Interviewer: The target is a hemerythrin domain-containing protein from Alphaproteobacteria, possibly one domain of it. Its sequence is MAQTYEEMDAIAMLKADHRKVEEIFAAFEKATSKSKKQKLAEQACLELKVHTVLEEEVFYPACRGQIEEDLLNEAYVEHDSAKLLINEIEAATPDDEFYDAKVKVLAEMIEHHVEEEEMRSEGMFSQARAAGLDMDALADAMRARKATAMEEFQAGKPAETLTLEGDNTEKALMDTASGADAR
The starting binder, our first baseline, is NEERERRRERIIEKLARRFEEYLDEMDEMLDKNDDEDDPERKRRREEWKDRLQDAFDKLLDQFEKAYDKQQ

The predicted pose of the binder on its target:
Amino acid sequence: MAQTYEEMDAIAMLKADHRKVEEIFAAFEKATSKSKKQKLAEQACLELKVHTVLEEEVFYPACRGQIEEDLLNEAYVEHDSAKLLINEIEAATPDDEFYDAKVKVLAEMIEHHVEEEEMRSEGMFSQARAAGLDMDALADAMRARKATAMEEFQAGKPAETLTLEGDNTEKALMDTASGADAR
Amino acid sequence: NEERERRRERIIEKLARRFEEYLDEMDEMLDKNDDEDDPERKRRREEWKDRLQDAFDKLLDQFEKAYDKQQ
């Protein structure tokens, strides 16, 4: 039976986001008009900004202390590197001589990040399931946050790097809040 | 302690290698354009590469500072 987005657990939701962005990058590579390229790049950037907020504010904090610490620490920095490219792409247009290269570098960043999260056995998602996190509760929290995040980024909010600000960096690298409610 | 410092160094080394791979991919893609006779484009490409490298270096520096503060 096919699962709707509203019926997905947290990991299924995150994987669906990954597939959607991968489709957008593939369509960008095939696009021949600048107008289509720009729409696709802006769509990918919007989807990624929303996706990273869901992970950084809901999913990753619940994983802290429950999975291999290095995976989380690396994921936050990988998010910030992608945000650098997101902000460059959003500040540019397809007339920028490096526009396609910027999108390609972003796609490579996302490909690596997705592989690390989805890798069987040792990846972040496999470890999170093995830890017994409540994936339905996390999905509910992510859906609620997605509605507000979508509104914020559609209004033009840029991607905010966490490792470049003190208090946000502490949240990005370590969440000392109890994880019992998320489990 | 020593274990925490080894983890930090391993993370930084892994991320730095990955960032270098992104810059290499950028160079590879732009080399396909066959614009060797355009020195202004070469200069703009090197400026972008330098800005991106500086931003990556700053990310790693800020990560290191925050990681050390978790004590």
């Amino acid at each position: 039976m096919a699962q709707t987005y509203e019926e997905m657990d947290a990991i299924a939701m995150l994987k669906a986001d990954h597939r959607k962005v991968e489709e957008i990058f593939a369509a960008f590579e095939k696009a021949t008009s600048k107008s289509k390229k720009q729409k696709l790049a802006e769509q990918a950037c919007l989807e990624l900004k929303v996706h990273t907020v869901l992970e950084e504010e809901v999913f990753y904090p619940a994983c802290r202390g429950q999975i291999e610490e290095d995976l989380l620490n690396e994921a936050y920095v990988e998010h910030d590197s992608a945000k650098l490219l997101i902000n460059e792409i959003e500040a540019a247009t397809p007339d920028d001589e490096f526009y396609d290269a910027k999108v390609k570098v972003l796609a490579e960043m996302i490909e690596h990040h997705v592989e690390e999260e989805e890798m069987r056995s040792e990846g972040m998602f496999s470890q999170a399931r093995a830890a017994g996190l409540d994936m339905d509760a996390l999905a509910d929290a992510m859906r609620a946050r997605k509605a507000t995040a979508m509104e914020e980024f559609q209004a033009g909010k840029p991607a905010e790097t966490l490792t470049l600000e003190g208090d946000n960096t502490e949240k990005a690298l370590m969440d000392t809040a109890s994880g019992a409610d998320a489990r | 302690n020593e274990e925490r410092e080894r983890r930090r160094e391993r993370i930084i080394e892994k991320l730095a290698r990955r960032f270098e791979e992104y810059l290499d991919e950028m160079d590879e893609m732009l080399d396909k354009n066959d614009d060797e006779d355009d020195p202004e484009r070469k200069r703009r490409r090197e400026e972008w590469k330098d800005r991106l490298q500086d931003a990556f270096d700053k990310l790693l520096d800020q990560f290191e500072k925050a990681y050390d503060k978790q004590q």
The structures here are computed, and every effect on binding is a computed estimate that no experiment has tested. Can you tell me whether Arg18→Ala, Tyr22→Val and Leu52→Val together improve or worsen predicted binding?

Designer: They worsen it, by a large margin in the prediction, so the baseline stays. Arg18 and Tyr22 are on the binder's helix 1, Leu52 on helix 2. Arg18 packs against the target's His112, and Ala18 hardly reaches it. Val22 keeps Glu108 and Met109 and adds Val105, but Val52 loses Leu85. Smaller side chains probably fill this surface less well, though the three mutations can't be separated.

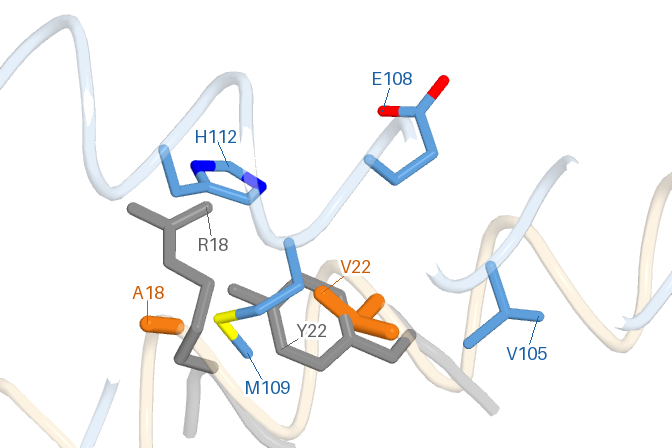
Tyr22→Val and Arg18→Ala, with the old side chains in gray, the new in orange and the target's Val105, Glu108, Met109 and His112 in blue. Only one of the repeated predictions is pictured each time, with dashes for its possible hydrogen bonds; the text goes by what most predictions agree on, which may be fewer bonds.

Interviewer: Does predicted binding survive Lys14→Asn, Arg18→Tyr and Glu25→Pro, all on helix 1?

Designer: No, it is predicted to weaken greatly, and the baseline stays. Lys14 has salt bridges to the target's Glu74 and Glu116; Asn14 keeps only a hydrogen bond and packing at Glu74. Tyr18 still packs on His112 and gains Glu78 and a hydrogen bond to Met109's backbone. Pro25 loses Glu108. Losing Lys14's positive charge may matter, and proline tends to disrupt a helix, but neither is isolated.

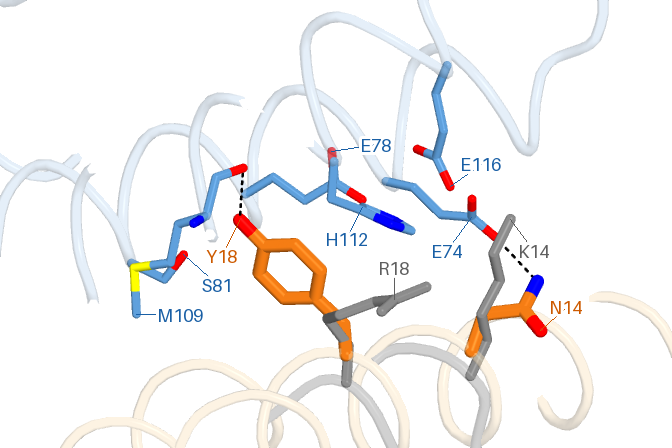
Arg18→Tyr and Lys14→Asn, with the target's Glu74, Glu78, Ser81, Met109, His112 and Glu116.

Interviewer: Would Arg44→Gln with Leu59→Lys, both on helix 2, hurt how this binder sticks to the target?

Designer: Yes, it's predicted to hurt badly, and neither mutation is kept. Gln44 still packs on the target's Phe98 but gives up Arg44's salt bridge with Glu97. Leu59 packs on Asp80, Ser81 and Leu164; Lys59 gains a salt bridge with Asp80 yet loses Ser81 and Leu164. The new charge pair evidently doesn't make up for the variant's other changes.

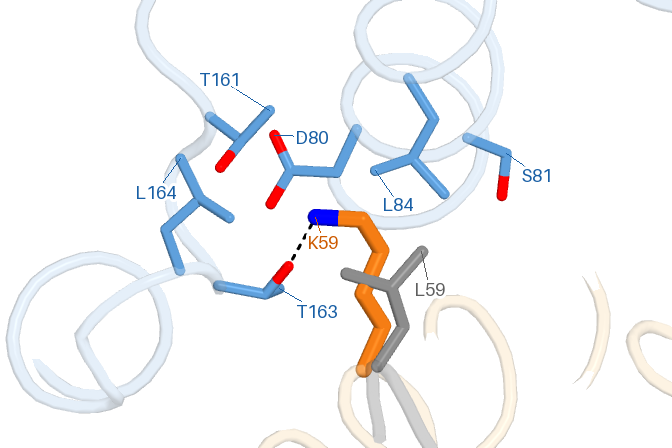
Leu59→Lys, with the target's Asp80, Ser81, Leu84, Thr161, Thr163 and Leu164.

Interviewer: Kindly let me know what you would expect Arg8→His on helix 1 and Leu59→Gln on helix 2 to do to the strength of binding, if anything.

Designer: Probably strengthen it: the variant is predicted to be plainly better and becomes the new baseline. Arg8 has no steady target contact, while His8 packs on and hydrogen-bonds to the target's Asp70. Gln59 gives up Leu164 but hydrogen-bonds to Asp80 and Ser81. Polar side chains plausibly suit this polar patch, though the pair shares the credit.

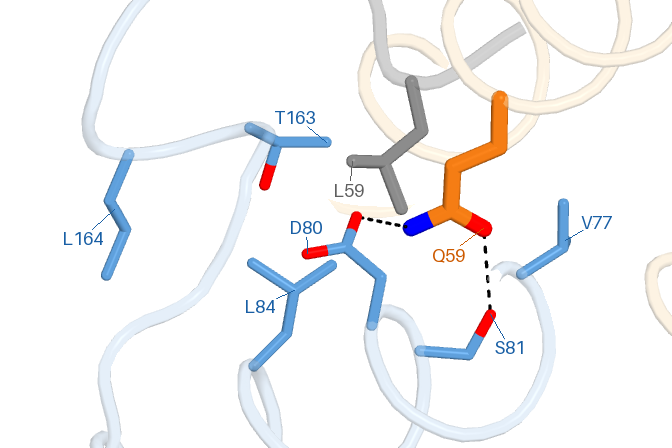
Leu59→Gln, with the target's Val77, Asp80, Ser81, Leu84, Thr163 and Leu164.

Interviewer: Can the variant with Met29→Lys on helix 1, plus Arg44→Lys and Arg45→Ala on helix 2, out-bind the baseline?

Designer: No, it falls far short in the prediction, and the baseline holds. Met29 packs on the target's Asp100, Ala101 and Lys104, Arg44 pairs with Glu97 and packs on Phe98, and Arg45 also packs on Phe98. The variant's modelled placement is too uncertain to compare new contacts. One plausible problem is Lys29's positive charge near Lys104.

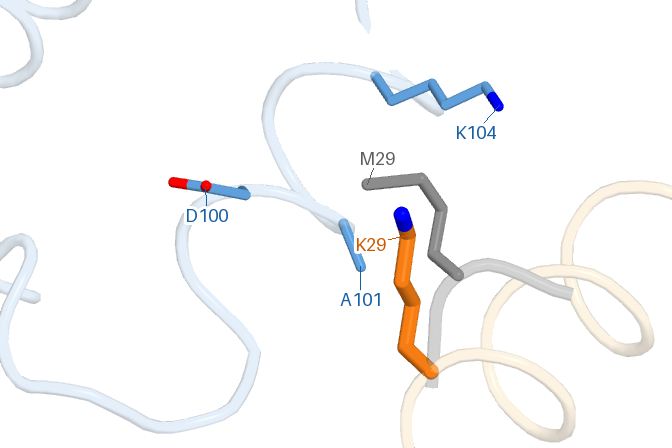
Met29→Lys, with the target's Asp100, Ala101 and Lys104.

Interviewer: Should I expect Lys14→Glu on helix 1 and Gln70→Asn near the end of helix 2 to leave binding intact, or change it?

Designer: Change it, much for the worse, by prediction; both are dropped. Lys14 bridges the target's Glu74 and Glu116, whereas Glu14 has no steady contact, probably because like charges repel. Asn70 loses Gln70's packing on Ala177, and His8 also loses Asp70.

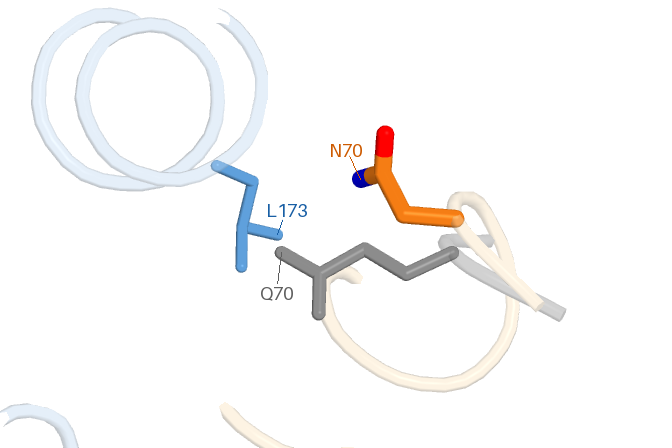
Gln70→Asn near the target's Leu173, with the old binder laid onto the new pose.

Interviewer: Can you tell me whether His8→Phe on helix 1, with Gln59→Tyr and Ala66→Ile on helix 2, improves or worsens predicted binding?

Designer: It worsens it, again by a large predicted margin, so the baseline is unchanged. His8 and Gln59 hydrogen-bond to the target, at Asp70 and at Asp80 and Ser81 respectively; Ala66 makes only marginal contact. No reliable arrangement emerges for the variant, so its contacts can't be read. Phe8 cannot replace histidine's side-chain hydrogen bond, which may contribute.

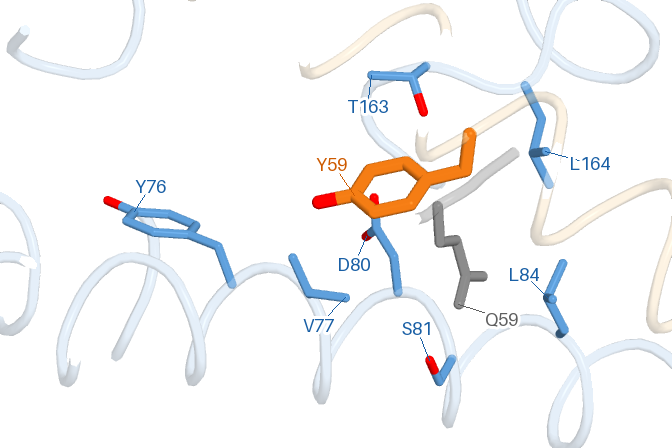
Gln59→Tyr, with the target's Tyr76, Val77, Asp80, Ser81, Leu84, Thr163 and Leu164.

Interviewer: Does predicted binding survive Ile11→Tyr, Lys14→Arg and Tyr22→Met, all on helix 1?

Designer: No, it weakens greatly in the prediction, and the baseline remains. Yet Tyr11 keeps the target's Asp70 and Glu74 and adds Glu68 and Leu71, and Arg14 keeps both salt bridges. Met22 loses only Glu108. The contacts don't explain so large a drop.

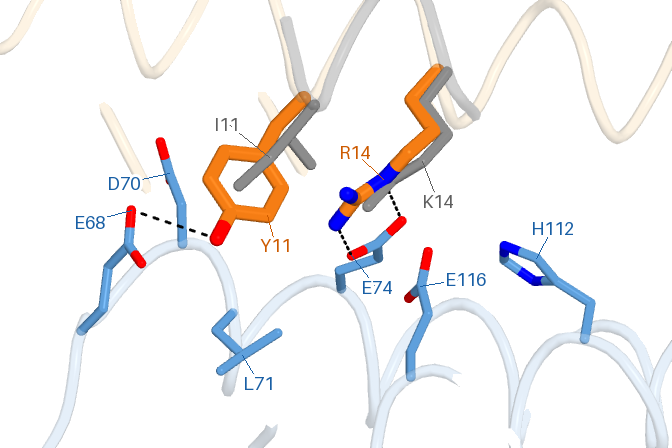
Ile11→Tyr and Lys14→Arg, with the target's Glu68, Asp70, Leu71, Glu74, His112 and Glu116.

Interviewer: Would Tyr22→Phe on helix 1 and Lys65→Arg on helix 2 hurt how this binder sticks to the target?

Designer: Yes, it's predicted to hurt, plainly though not drastically, and the baseline stays. Phe22 keeps Tyr22's packing on the target's Val105, Glu108 and Met109 and adds His112. Arg65 loses only faint contacts with Glu170 and Met174. Phenylalanine lacks tyrosine's hydroxyl, but the listed contacts show no clear cause.

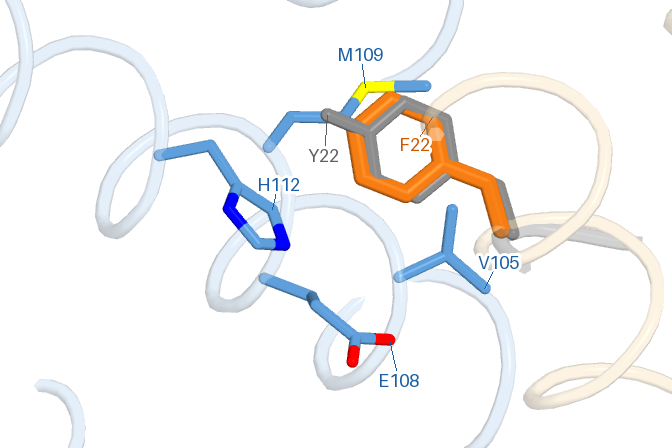
Tyr22→Phe, with the target's Val105, Glu108, Met109 and His112.

Interviewer: Kindly let me know what you would expect from His8→Arg on helix 1 and Phe63→Asn and Lys69→Phe on helix 2.

Designer: Probably weaker binding: the prediction is plainly worse, and none is carried forward. Arg8 loses His8's contacts with the target's Asp70. Asn63 gains a hydrogen bond to Asp80 but keeps only Val77 of Phe63's four packing partners, and Phe69 loses Met174. The binder also shifts on the target. Losing a large aromatic at 63 may contribute.

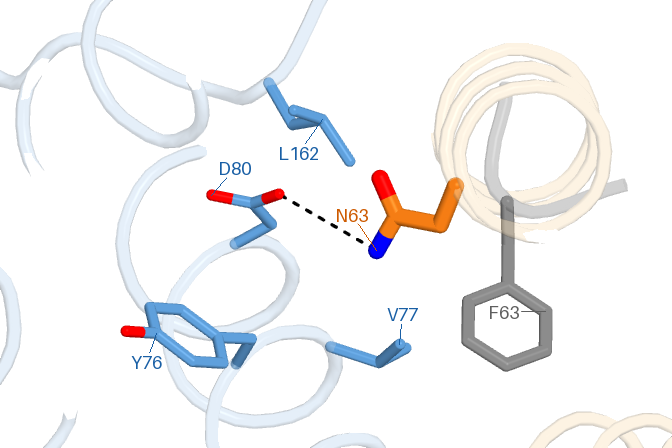
Phe63→Asn, with the target's Tyr76, Val77, Asp80 and Leu162, and the old binder laid onto the new pose.

Interviewer: Can the variant with Met26→Gln on helix 1 and Phe63→Arg on helix 2 out-bind the baseline?

Designer: No, it falls far short by prediction, and the baseline stands. Met26 only grazes the target's Val105, while Phe63 packs on Asp70, Asn73, Glu74 and Val77. The variant's modelled position is unreliable, so we can't say what replaces them. Arg63 swaps an aromatic for a charge, which may suit the packing around Val77 poorly.

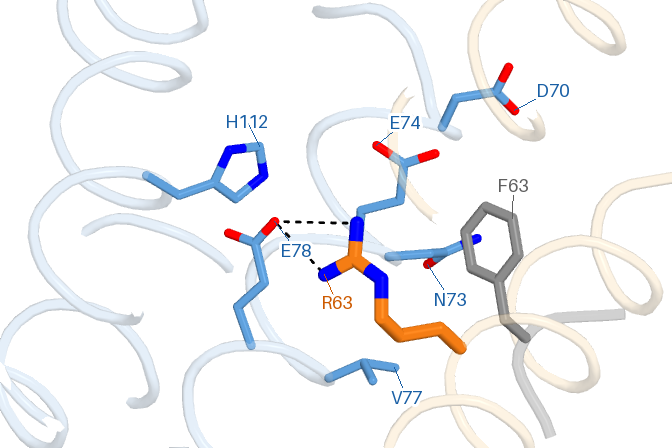
Phe63→Arg, with the target's Asp70, Asn73, Glu74, Val77, Glu78 and His112.

Interviewer: Should I expect Ile11→Val and Leu15→Arg, both on helix 1, to leave binding intact, or change it?

Designer: Change it, much for the worse, in the prediction; the baseline is kept. Ile11 packs on the target's Asp70 and Glu74, and the shorter Val11 scarcely reaches either. Leu15 packs on Glu74 and Val77; Arg15 has only slight contact with Val77 and Ser81. A charged side chain is probably a poor partner for Val77.

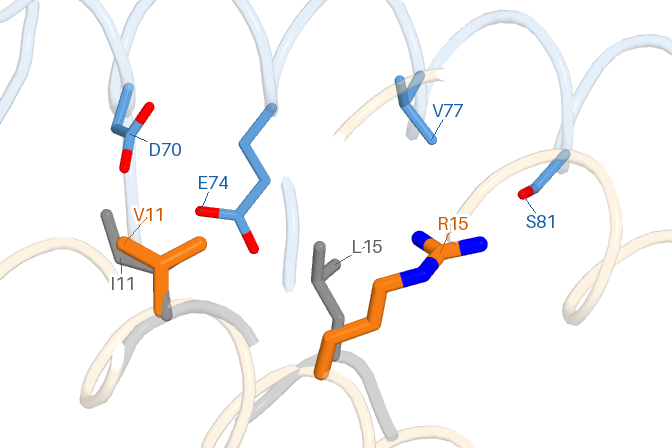
Leu15→Arg and Ile11→Val, with the target's Asp70, Glu74, Val77 and Ser81.

Interviewer: Can you tell me whether Ile11→Tyr on helix 1, with Arg44→Phe and Phe56→Tyr on helix 2, improves or worsens predicted binding?

Designer: It worsens it, by a large predicted margin, so all three are dropped. In the baseline, Ile11 packs on the target's Asp70 and Glu74, Arg44 pairs with Glu97 and packs on Phe98, and Phe56 packs on Met109. The variant's placement is too uncertain to trace what changes. Phe44 cannot form the salt bridge with Glu97, a likely cost.

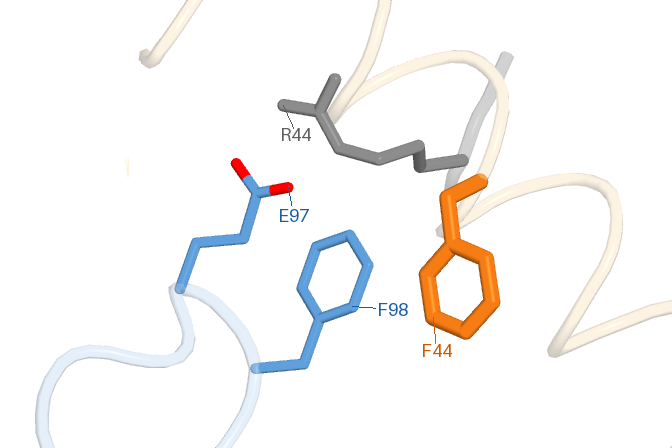
Arg44→Phe beside the target's Glu97 and Phe98, with the variant laid onto the earlier design's pose.

Interviewer: Does predicted binding survive Arg7→Ala and Lys14→Tyr, both on helix 1?

Designer: No, it is predicted to weaken greatly, and the baseline stays. Arg7 has a salt bridge with the target's Glu68, which Ala7 loses. Tyr14 packs on Glu74 and hydrogen-bonds to His112 and Glu116, but Lys14's two salt bridges are gone. Losing positive charge opposite these acids is a plausible cause.

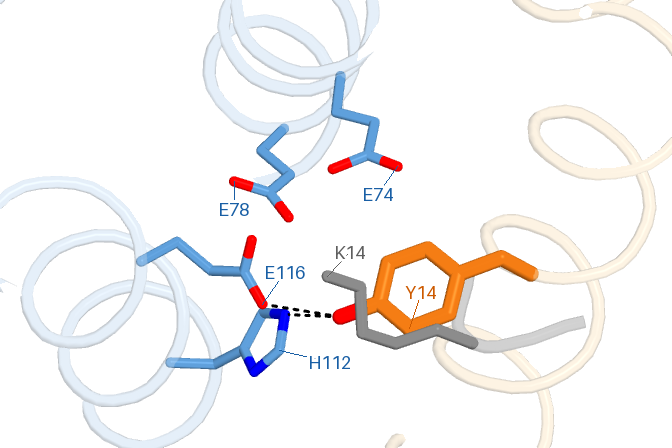
Lys14→Tyr, with the target's Glu74, Glu78, His112 and Glu116.

Interviewer: Would Arg7→Asn on helix 1 and Phe56→Val on helix 2 hurt how this binder sticks to the target?

Designer: Yes, it's predicted to hurt badly, and neither is kept. Asn7 trades Arg7's salt bridge with the target's Glu68 for faint contact with Asp70. Val56 loses Phe56's packing on Met109 and only brushes Ser81 and Leu84. The binder shifts, and His8 loses Asp70. Valine's smaller size may leave Met109 less well covered.

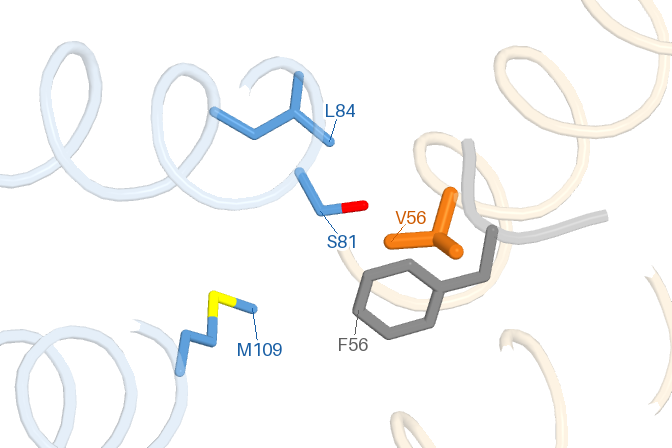
Phe56→Val, with the target's Ser81, Leu84 and Met109.

Interviewer: Kindly let me know what you would expect Trp48→Val and Lys69→Met, both on helix 2, to do to the strength of binding.

Designer: Probably weaken it: the prediction is plainly worse, and the baseline holds. Trp48 hydrogen-bonds to the target's Glu88 and packs on Phe98, Ala101 and Lys102; Val48 keeps only Phe98. Met69 loses Met174. Valine is much smaller and can't hydrogen-bond through its side chain, which probably contributes.

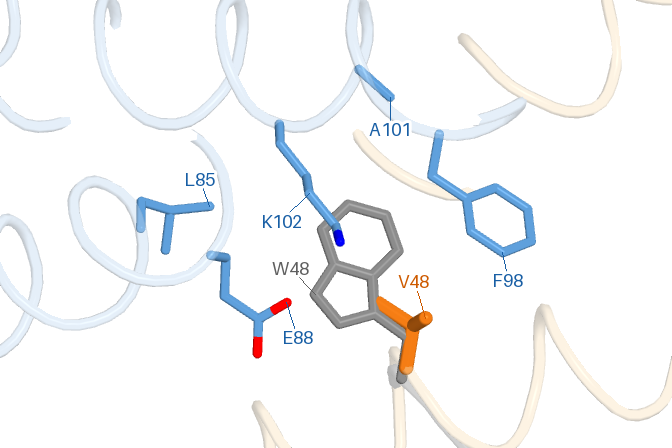
Trp48→Val, with the target's Leu85, Glu88, Phe98, Ala101 and Lys102.

Interviewer: Can the variant with Arg7→Asn, Arg18→Tyr and Glu25→Thr, all on helix 1, out-bind the baseline?

Designer: Yes, it can, by a plain margin in the prediction, and it becomes the baseline. Asn7 loses the salt bridge with the target's Glu68. Tyr18 keeps His112 and adds a hydrogen bond to Glu116. Thr25 keeps Lys104 and Glu108, adds Val105, and hydrogen-bonds to Glu108. Removing Glu25's negative charge beside Glu108 probably helps, but the three mutations aren't separated.

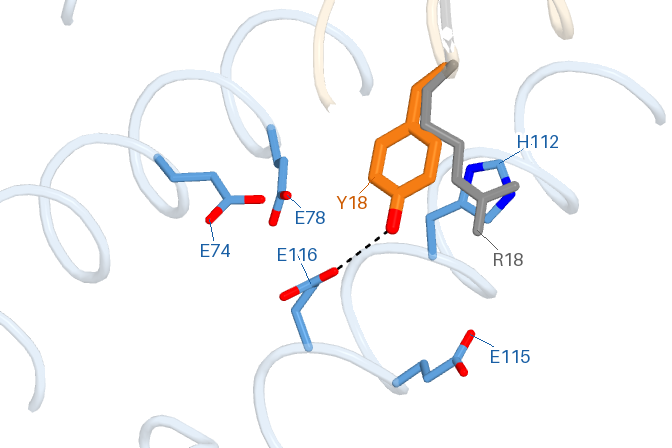
Arg18→Tyr, with the target's Glu74, Glu78, His112, Glu115 and Glu116.

Interviewer: So which design is best overall?

Designer: This last one, predicted to be far better than the start. It carries Arg7→Asn, Arg8→His, Arg18→Tyr, Glu25→Thr and Leu59→Gln, and its sequence is NEERERNHERIIEKLARYFEEYLDTMDEMLDKNDDEDDPERKRRREEWKDRLQDAFDKQLDQFEKAYDKQQ

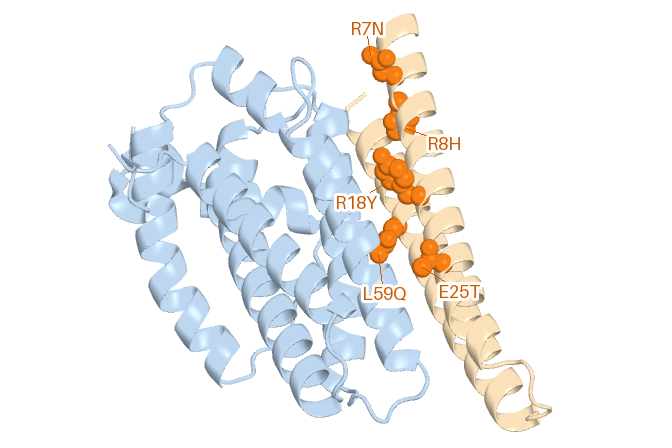
The whole final complex, with the target in pale blue, the binder in pale orange and the side chains that differ from the start as orange spheres.

Interviewer: What does this target want from a binder?

Designer: The predictions favor two helices with distinct jobs. On helix 1, they favor lysine at 14, facing the target's Glu74 and Glu116. Every replacement tried there sits in a much weaker variant, even arginine, which keeps both salt bridges, though always alongside other mutations. Ile11 and Leu15 favor staying nonpolar, and Tyr22 staying tyrosine. His8 suits Asp70 better than arginine or phenylalanine appears to.

On helix 2, keep Arg44 for Glu97 and Phe98, Trp48 for Glu88 and Phe98, Phe56 for Met109, and Phe63 for the patch around Val77. At 59, glutamine fares better than leucine, lysine or tyrosine, within mixed variants.

Avoid negative charge facing the target's acids, and be wary of charge or lost bulk at the packing positions. Context matters too: Tyr18 and Asn7 each appear in both a losing variant and the winning one. And a new contact alone promises little: Lys59 gains a salt bridge, yet its variant is still predicted to bind far worse.